Client: What are we starting from, and how does it sit?

The target is a low molecular weight protein arginine phosphatase from Proteinivorax, possibly one domain of it: MILLVCTGNTCRSPLAAAYLDSITGEDVQVLSAGLMAFDDMPASEYSKKVAEEAGLDISKHKSKQVTQNLVKSAGLILTMTKAHKNTLLNTFPESKGKVYTLKEHSMLYNKDKRTSKSYDITDPFGRTKEEYMECFQEIKESLQHLGKK

The starting design is a 72-residue minibinder: GRLTAKERRKAELRRRRMEIYVAAHKYFDLVIEALSKVPIGGPAAKAILRVFAAYYLKARKESRRLLREERQ

Here is the predicted structure of the unmutated complex.
């Protein structure tokens, strides 16, 4: 199982999970959760809109908190930021060796495209639809190496 | 169409949960950013998590209480 993680599980990680699920086979389980999530919050309106424009449906998404069981069940954990990664390592030491940021993990497979500026996908919370679209584009670019043809 | 009293109550409970979430979310980014600046597993990281875990757990508990009321 691959676990996508952001802060609240309403903006970035639902988009990431929906996209990754759309490019992987049915034998790959994709879930998302938040480091500081409330129970059963919907995805943000702009996340739902940008997903819909890409042919993805997250209208039934319900936010959930990262748990020890989710961390143990995951074979790979992908976070939106380095701060998310560090928080997982602090809270769940058993995540050591299987947690990466999306950009960091992508660079393991595209070393000739390495950037030194940032491993982070910026939080679009409270920002414009255009910023959500840019965020989603970065997410897609960072996950394409996991797709199957 | 006009909402029933039950539908208005559920909508109000959802609005209150969203308000708690929006208020909490802006502090969560500060917590996560602070954690990125200290050694993993060190005393500073543990102190940051202890303070903000208490706030987070209190806010989540209230959100969960409102969710249970909505489902009644």
């Amino acid at each position: 199982m691959i676990l996508l993680v952001c802060t609240g599980n309403t903006c970035r990680s639902p988009l990431a999970a929906a996209y990754l699920d759309s490019i992987t086979g049915e034998d790959v389980q994709v879930l998302s959760a938040g480091l500081m999530a409330f129970d059963d919050m919907p995805a943000s309106e702009y996340s739902k809109k940008v997903a819909e424009e890409a042919g993805l449906d997250i209208s039934k998404h319900k936010s959930k908190q990262v748990t020890q069981n989710l961390v143990k069940s995951a074979g790979l954990i992908l976070t939106m930021t380095k701060a998310h990664k560090n928080t997982l390592l602090n809270t769940f030491p058993e995540s050591k060796g299987k947690v990466y940021t999306l950009k960091e993990h992508s660079m393991l497979y595209n070393k000739d495209k390495r950037t030194s500026k940032s491993y982070d996908i910026t939080d679009p919370f409270g920002r414009t639809k255009e910023e959500y679209m840019e965020c989603f584009q970065e997410i897609k670019e960072s996950l394409q190496h996991l797709g199957k043809k | 169409g006009r909402l029933t009293a039950k539908e208005r109550r559920k909508a109000e409970l959802r609005r209150r949960r969203m308000e708690i979430y929006v208020a909490a979310h802006k502090y969560f980014d500060l917590v996560i950013e602070a954690l990125s600046k200290v050694p993993i597993g060190g005393p500073a990281a543990k102190a940051i998590l202890r303070v903000f875990a208490a706030y987070y757990l209190k806010a989540r508990k209230e959100s969960r209480r409102l969710l249970r009321e909505e489902r009644q």

Consultant: All structures and binding changes here are computed predictions, not laboratory measurements. Two binder helices surround the target loop carrying M36, A37, F38 and D39. Helix 1 also runs past target T7, D123 and F125, and the binder's connecting loop rests against target N86, L89 and N90.

Client: What does Y56S+S63N do?

Consultant: Predicted binding is weaker. On helix 2, Y56 lies against target M36, A37, F38 and Q65, hydrogen-bonding to Q65 and the A37 backbone. Serine keeps no steady contact. N63 adds a hydrogen bond to the target's D39 backbone, apparently too little to compensate.

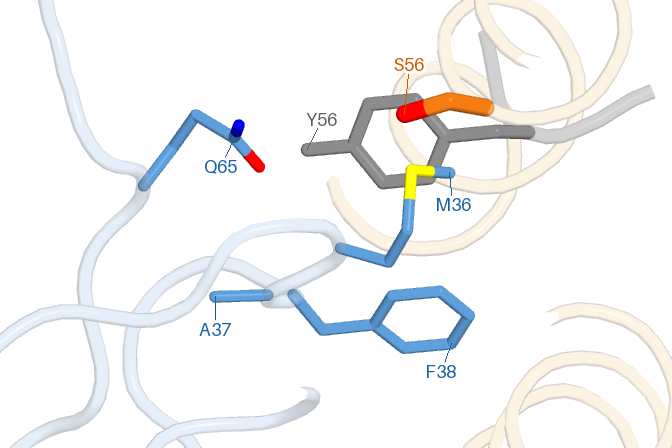
Y56S beside target M36, A37, F38 and Q65, with the old side chain gray, the new one orange and the target blue. Only one of the repeated predictions is pictured each time, with dashes for its possible hydrogen bonds; only those that persist from model to model count as bonds in the text.

Client: And H25R+Y56Q?

Consultant: This mutant is predicted to be neutral, so the start remains our reference. On helix 1, arginine turns a hydrogen bond with target D123 into a salt bridge, while glutamine retains only the bond to target Q65. A gain may be cancelling a loss.

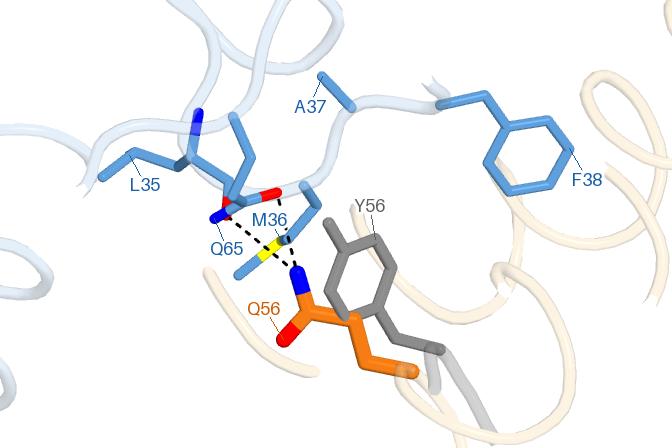
Y56Q with target L35, M36, A37, F38 and Q65.

Client: How about V22A+I40E?

Consultant: The pair is predicted to be deleterious. Alanine on helix 1 hardly reaches target F125, which valine covered. In the binder's loop, glutamate gives up isoleucine's packing against target N86, L89 and N90. Both remove nonpolar contact, so either could be responsible.

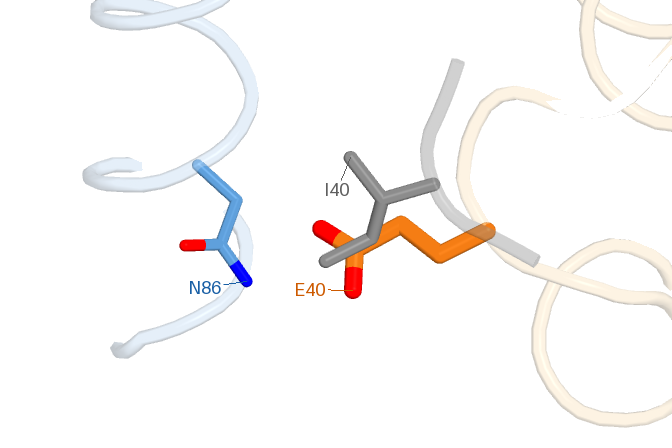
I40E near target N86, with the old binder laid onto the new pose.

Client: What happens with A59P+R60K?

Consultant: Predicted binding is about the same, and neither is kept. Proline, usually awkward in a helix, only grazes target F38. Lysine loses arginine's salt bridge to target D39, but still touches F38 and hydrogen-bonds to the A37 backbone, which may compensate.

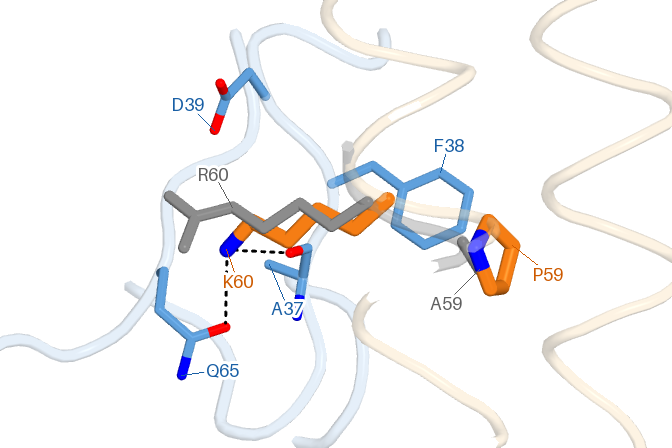
A59P+R60K with target A37, F38, D39 and Q65.

Client: And R17K+S63D?

Consultant: Predicted binding is much weaker. Lysine on helix 1 rests on target M41 instead of making arginine's hydrogen bond to the D39 backbone. D63 still touches target F38, but plausibly brings negative charge too near the acidic D39 and D40.

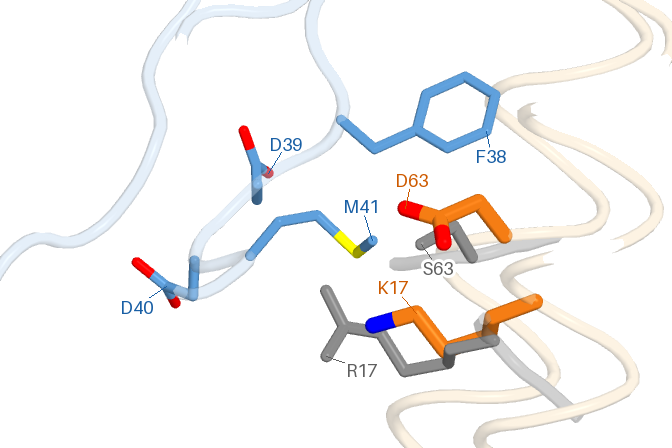
R17K+S63D with target F38, D39, D40 and M41.

Client: What about L35F+S63N?

Consultant: These are predicted to be deleterious. Phenylalanine, late in helix 1, keeps leucine's contact with target T87 and adds N90, while N63 stays against target F38. The contacts don't explain the decline.

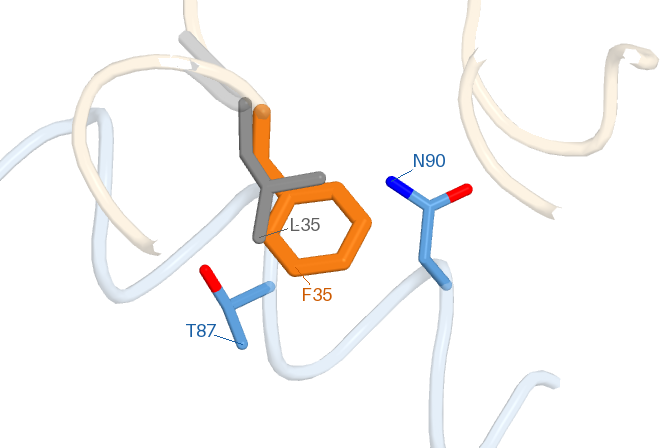
L35F with target T87 and N90.

Client: How does R17V+F28Q fare?

Consultant: Predicted binding is far weaker, and the binder's placement becomes too uncertain to read new contacts. Valine cannot make R17's side-chain hydrogen bond, and polar glutamine replaces a helix 1 ring that lay against target T7, M36 and F38. Either might matter.

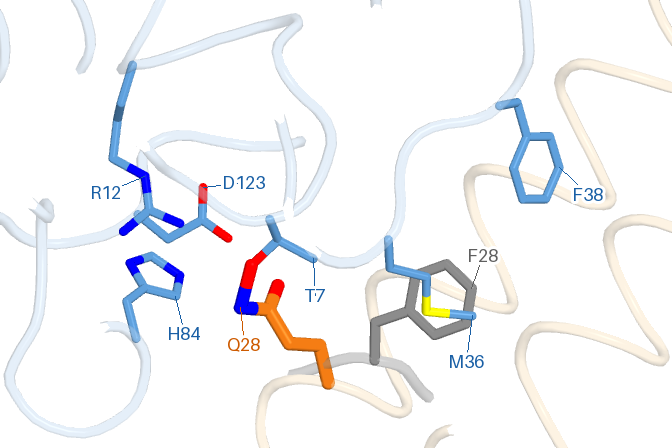
F28Q with target T7, R12, M36, F38, H84 and D123.

Client: And I20R+S63A?

Consultant: Predicted binding weakens. I20 on helix 1 presses against target F38, whereas arginine only brushes it. Alanine preserves serine's contact with the same ring, so I suspect the lost hydrophobic packing at 20.

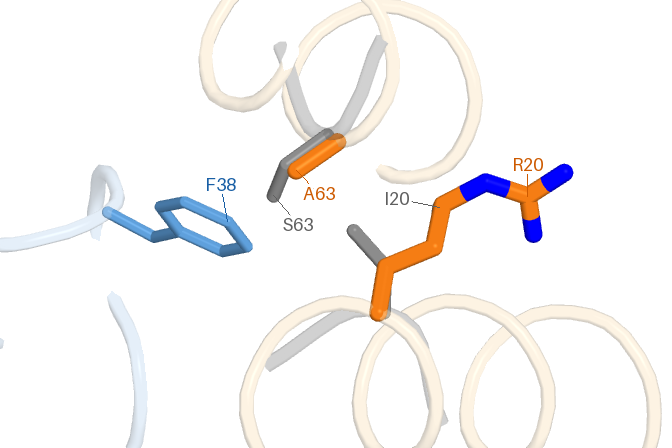
I20R+S63A around target F38.

Client: What does I32V+S36A give?

Consultant: Predicted binding is stronger, making this the best design so far. Near the end of helix 1, valine keeps target A83 and trades T7 and H84 for T87. Alanine leaves A83 and skims N86. Binder Y21 and A24 now reach target M36, so the smaller side chains may let the helix settle differently.

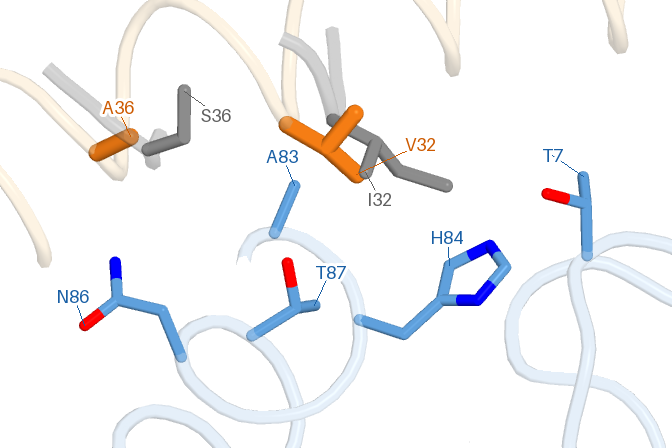
I32V+S36A with target T7, A83, H84, N86 and T87.

Client: On that background, what about I20L+H25Y?

Consultant: The mutant is predicted to be deleterious. Leucine still meets target F38, and tyrosine keeps T7 and F125 while hydrogen-bonding to D123. However, binder Y21 and A24 lose target M36, perhaps because the larger ring displaces the helix.

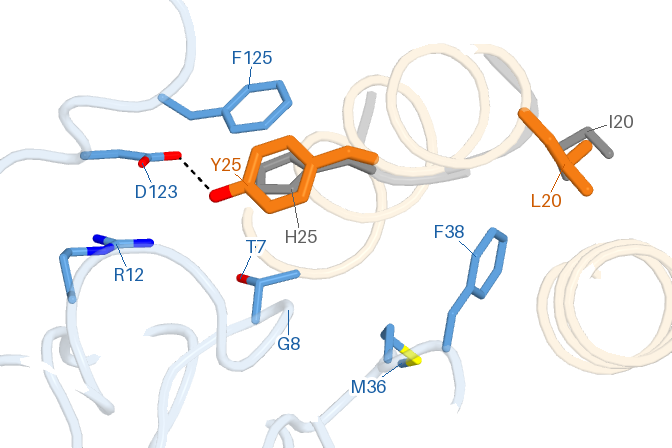
I20L+H25Y with target T7, G8, R12, M36, F38, D123 and F125.

Client: And I40Q+Y56R?

Consultant: Predicted binding is much weaker. Glutamine loses isoleucine's packing on target N86 and L89. Arginine touches target M36 and bonds to the target's L35 backbone, but abandons F38, Q65 and the A37 bond. A flexible chain seems a poor substitute for the ring.

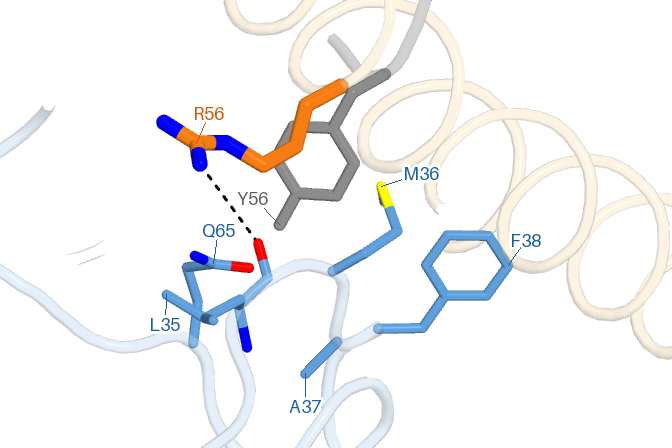
Y56R with target L35, M36, A37, F38 and Q65.

Client: What about A24G+H25R?

Consultant: Together they are predicted to be beneficial, and this becomes the best design so far. Glycine gives up most of alanine's contact with target M36 and F38. Arginine keeps T7 and F125, reaches M36 and forms a salt bridge with D123, despite the positive target R12 nearby. Charge pairing is a likely contributor, though glycine may also make room.

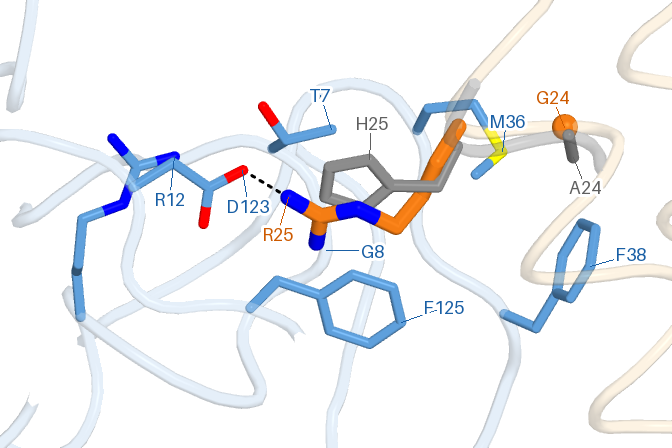
A24G+H25R with target T7, G8, R12, M36, F38, D123 and F125.

Client: Then R17V+R25H?

Consultant: Predicted binding is far weaker. Histidine reduces the salt bridge with target D123 to a hydrogen bond and leaves M36. Valine touches target M41 but loses the D39 backbone bond. With both arginines gone, their shares can't be separated.

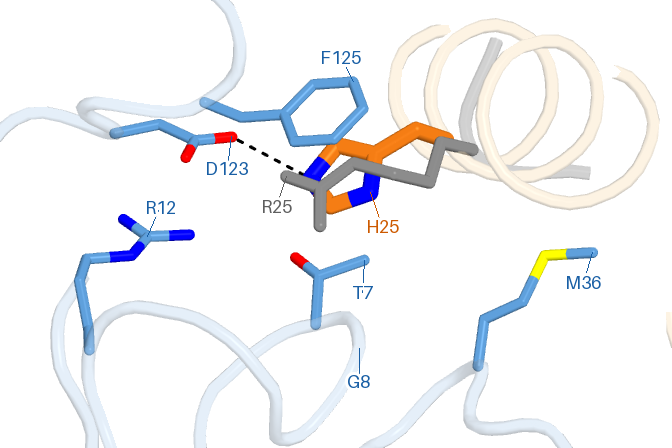
R25H with target T7, G8, R12, M36, D123 and F125.

Client: How does Y56F+L67I do?

Consultant: It is predicted to be deleterious. Phenylalanine keeps the ring packing but, without a hydroxyl, loses the hydrogen bonds to target A37 and Q65. Position 67, late in helix 2, hardly meets the target either way, so the hydroxyl is the likelier cause.

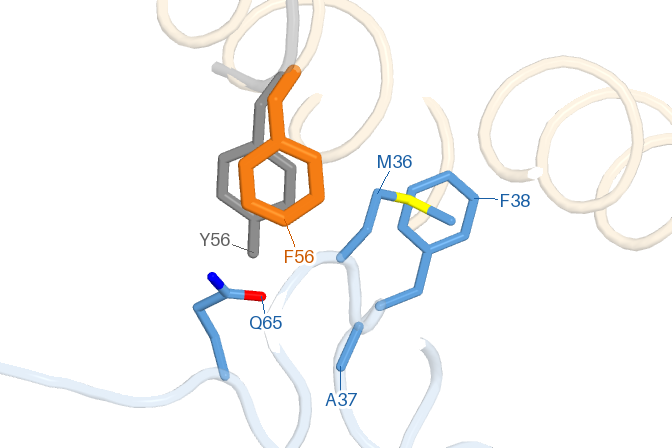
Y56F with target M36, A37, F38 and Q65.

Client: And R25T+F28Y?

Consultant: Predicted binding is much weaker. Threonine retains only target M36, losing T7, F125 and the D123 salt bridge. Tyrosine preserves F28's packing and adds a hydrogen bond to target T87, which points suspicion toward the shortened side chain at 25.

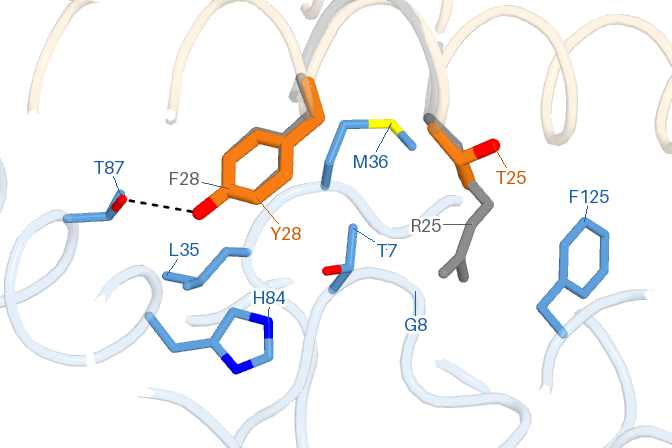
R25T+F28Y with target T7, G8, L35, M36, H84, T87 and F125.

Client: What about L49K+R60K?

Consultant: This pair is predicted to be strongly deleterious. On helix 2, K49 swaps leucine's packing against target N90 for a bond to its backbone. K60 keeps target F38 and gains a salt bridge with D39. Since R60K was tolerated alongside A59P, losing the leucine may matter more.

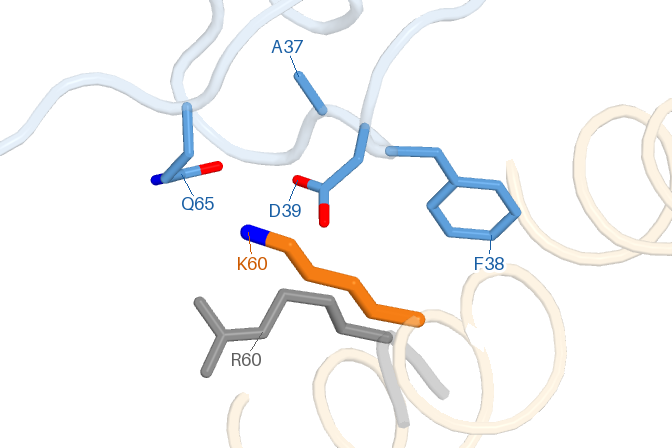
R60K with target A37, F38, D39 and Q65.

Client: And I20F+Y56R?

Consultant: Predicted binding is far weaker, and the binder shifts. Phenylalanine scarcely meets target F38. Arginine keeps F38 and the A37 backbone bond but loses M36 and Q65, while binder Y21 loses its bond to target T10. Reshaping both sides of F38 may unseat the helices.

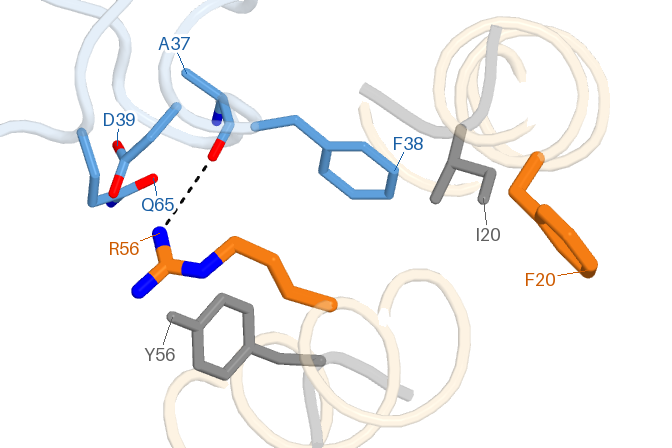
I20F+Y56R with target A37, F38, D39 and Q65, the old binder laid onto the new pose.

Client: How about L49V+Y56S?

Consultant: The mutant is predicted to be strongly deleterious. Valine still contacts target N90 and adds T91. Serine touches only target M36, apparently too short to replace tyrosine's packing and hydrogen bonds.

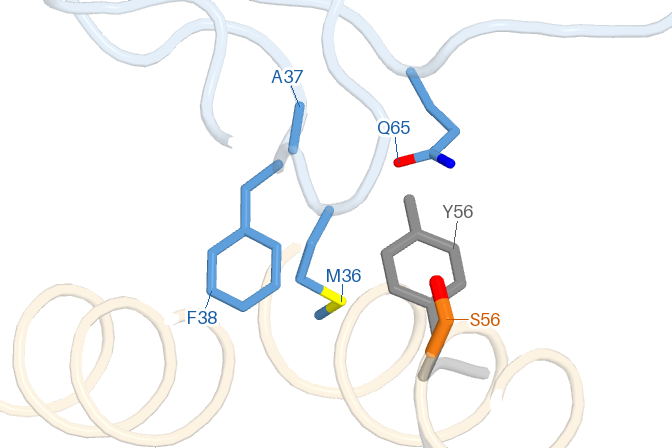
Y56S with target M36, A37, F38 and Q65.

Client: And Y56T+A59G?

Consultant: Predicted binding is much weaker. Threonine likewise reaches only target M36, and glycine nearly loses alanine's contact with F38. Together they probably leave that ring poorly covered, and glycine may also loosen helix 2.

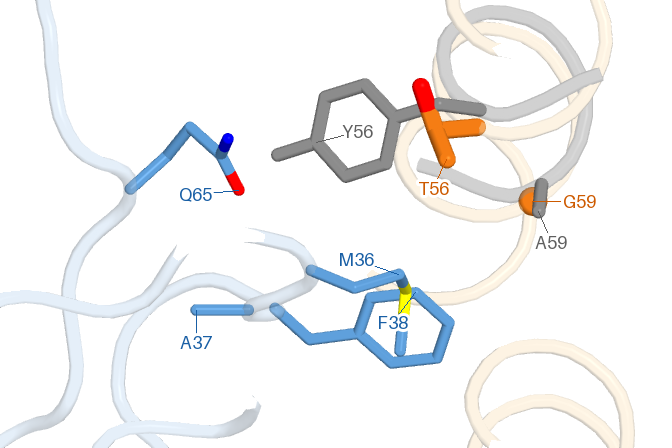
Y56T+A59G with target M36, A37, F38 and Q65.

Client: Which design comes out best overall?

Consultant: The one carrying I32V+S36A and A24G+H25R. Its predicted binding is much stronger than the start's, and its interface is modelled with confidence.

Its sequence is: GRLTAKERRKAELRRRRMEIYVAGRKYFDLVVEALAKVPIGGPAAKAILRVFAAYYLKARKESRRLLREERQ

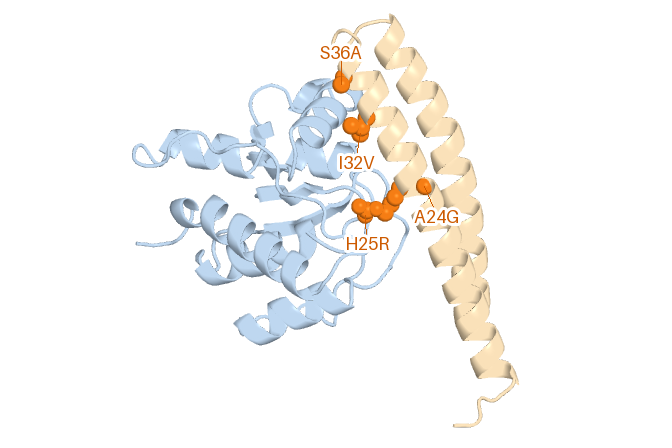
The final complex, with the target pale blue, the binder pale orange and side chains that differ from the start as orange spheres.

Client: So what does this target want from a binder?

Consultant: The predictions favor enclosing target M36 and F38 with nonpolar surface, from binder I20, Y21, F28 and Y56. Tyrosine suits 56 because it combines a ring with hydrogen bonds to the target's A37 backbone and Q65. They favor arginine at 25, to pair with target D123, and at 17, to reach the D39 backbone. Binder I40 and L49 supply hydrophobic contact near target L89 and N90, while small residues suit 24, 32 and 36, and serine suits 63.

All replacements came in pairs, so individual credit is inferred. With that caution, the predictions argue against shortening either arginine, putting polar residues at 28, 40 or 49, enlarging 20, adding negative charge at 63, or giving up the ring or hydroxyl of Y56.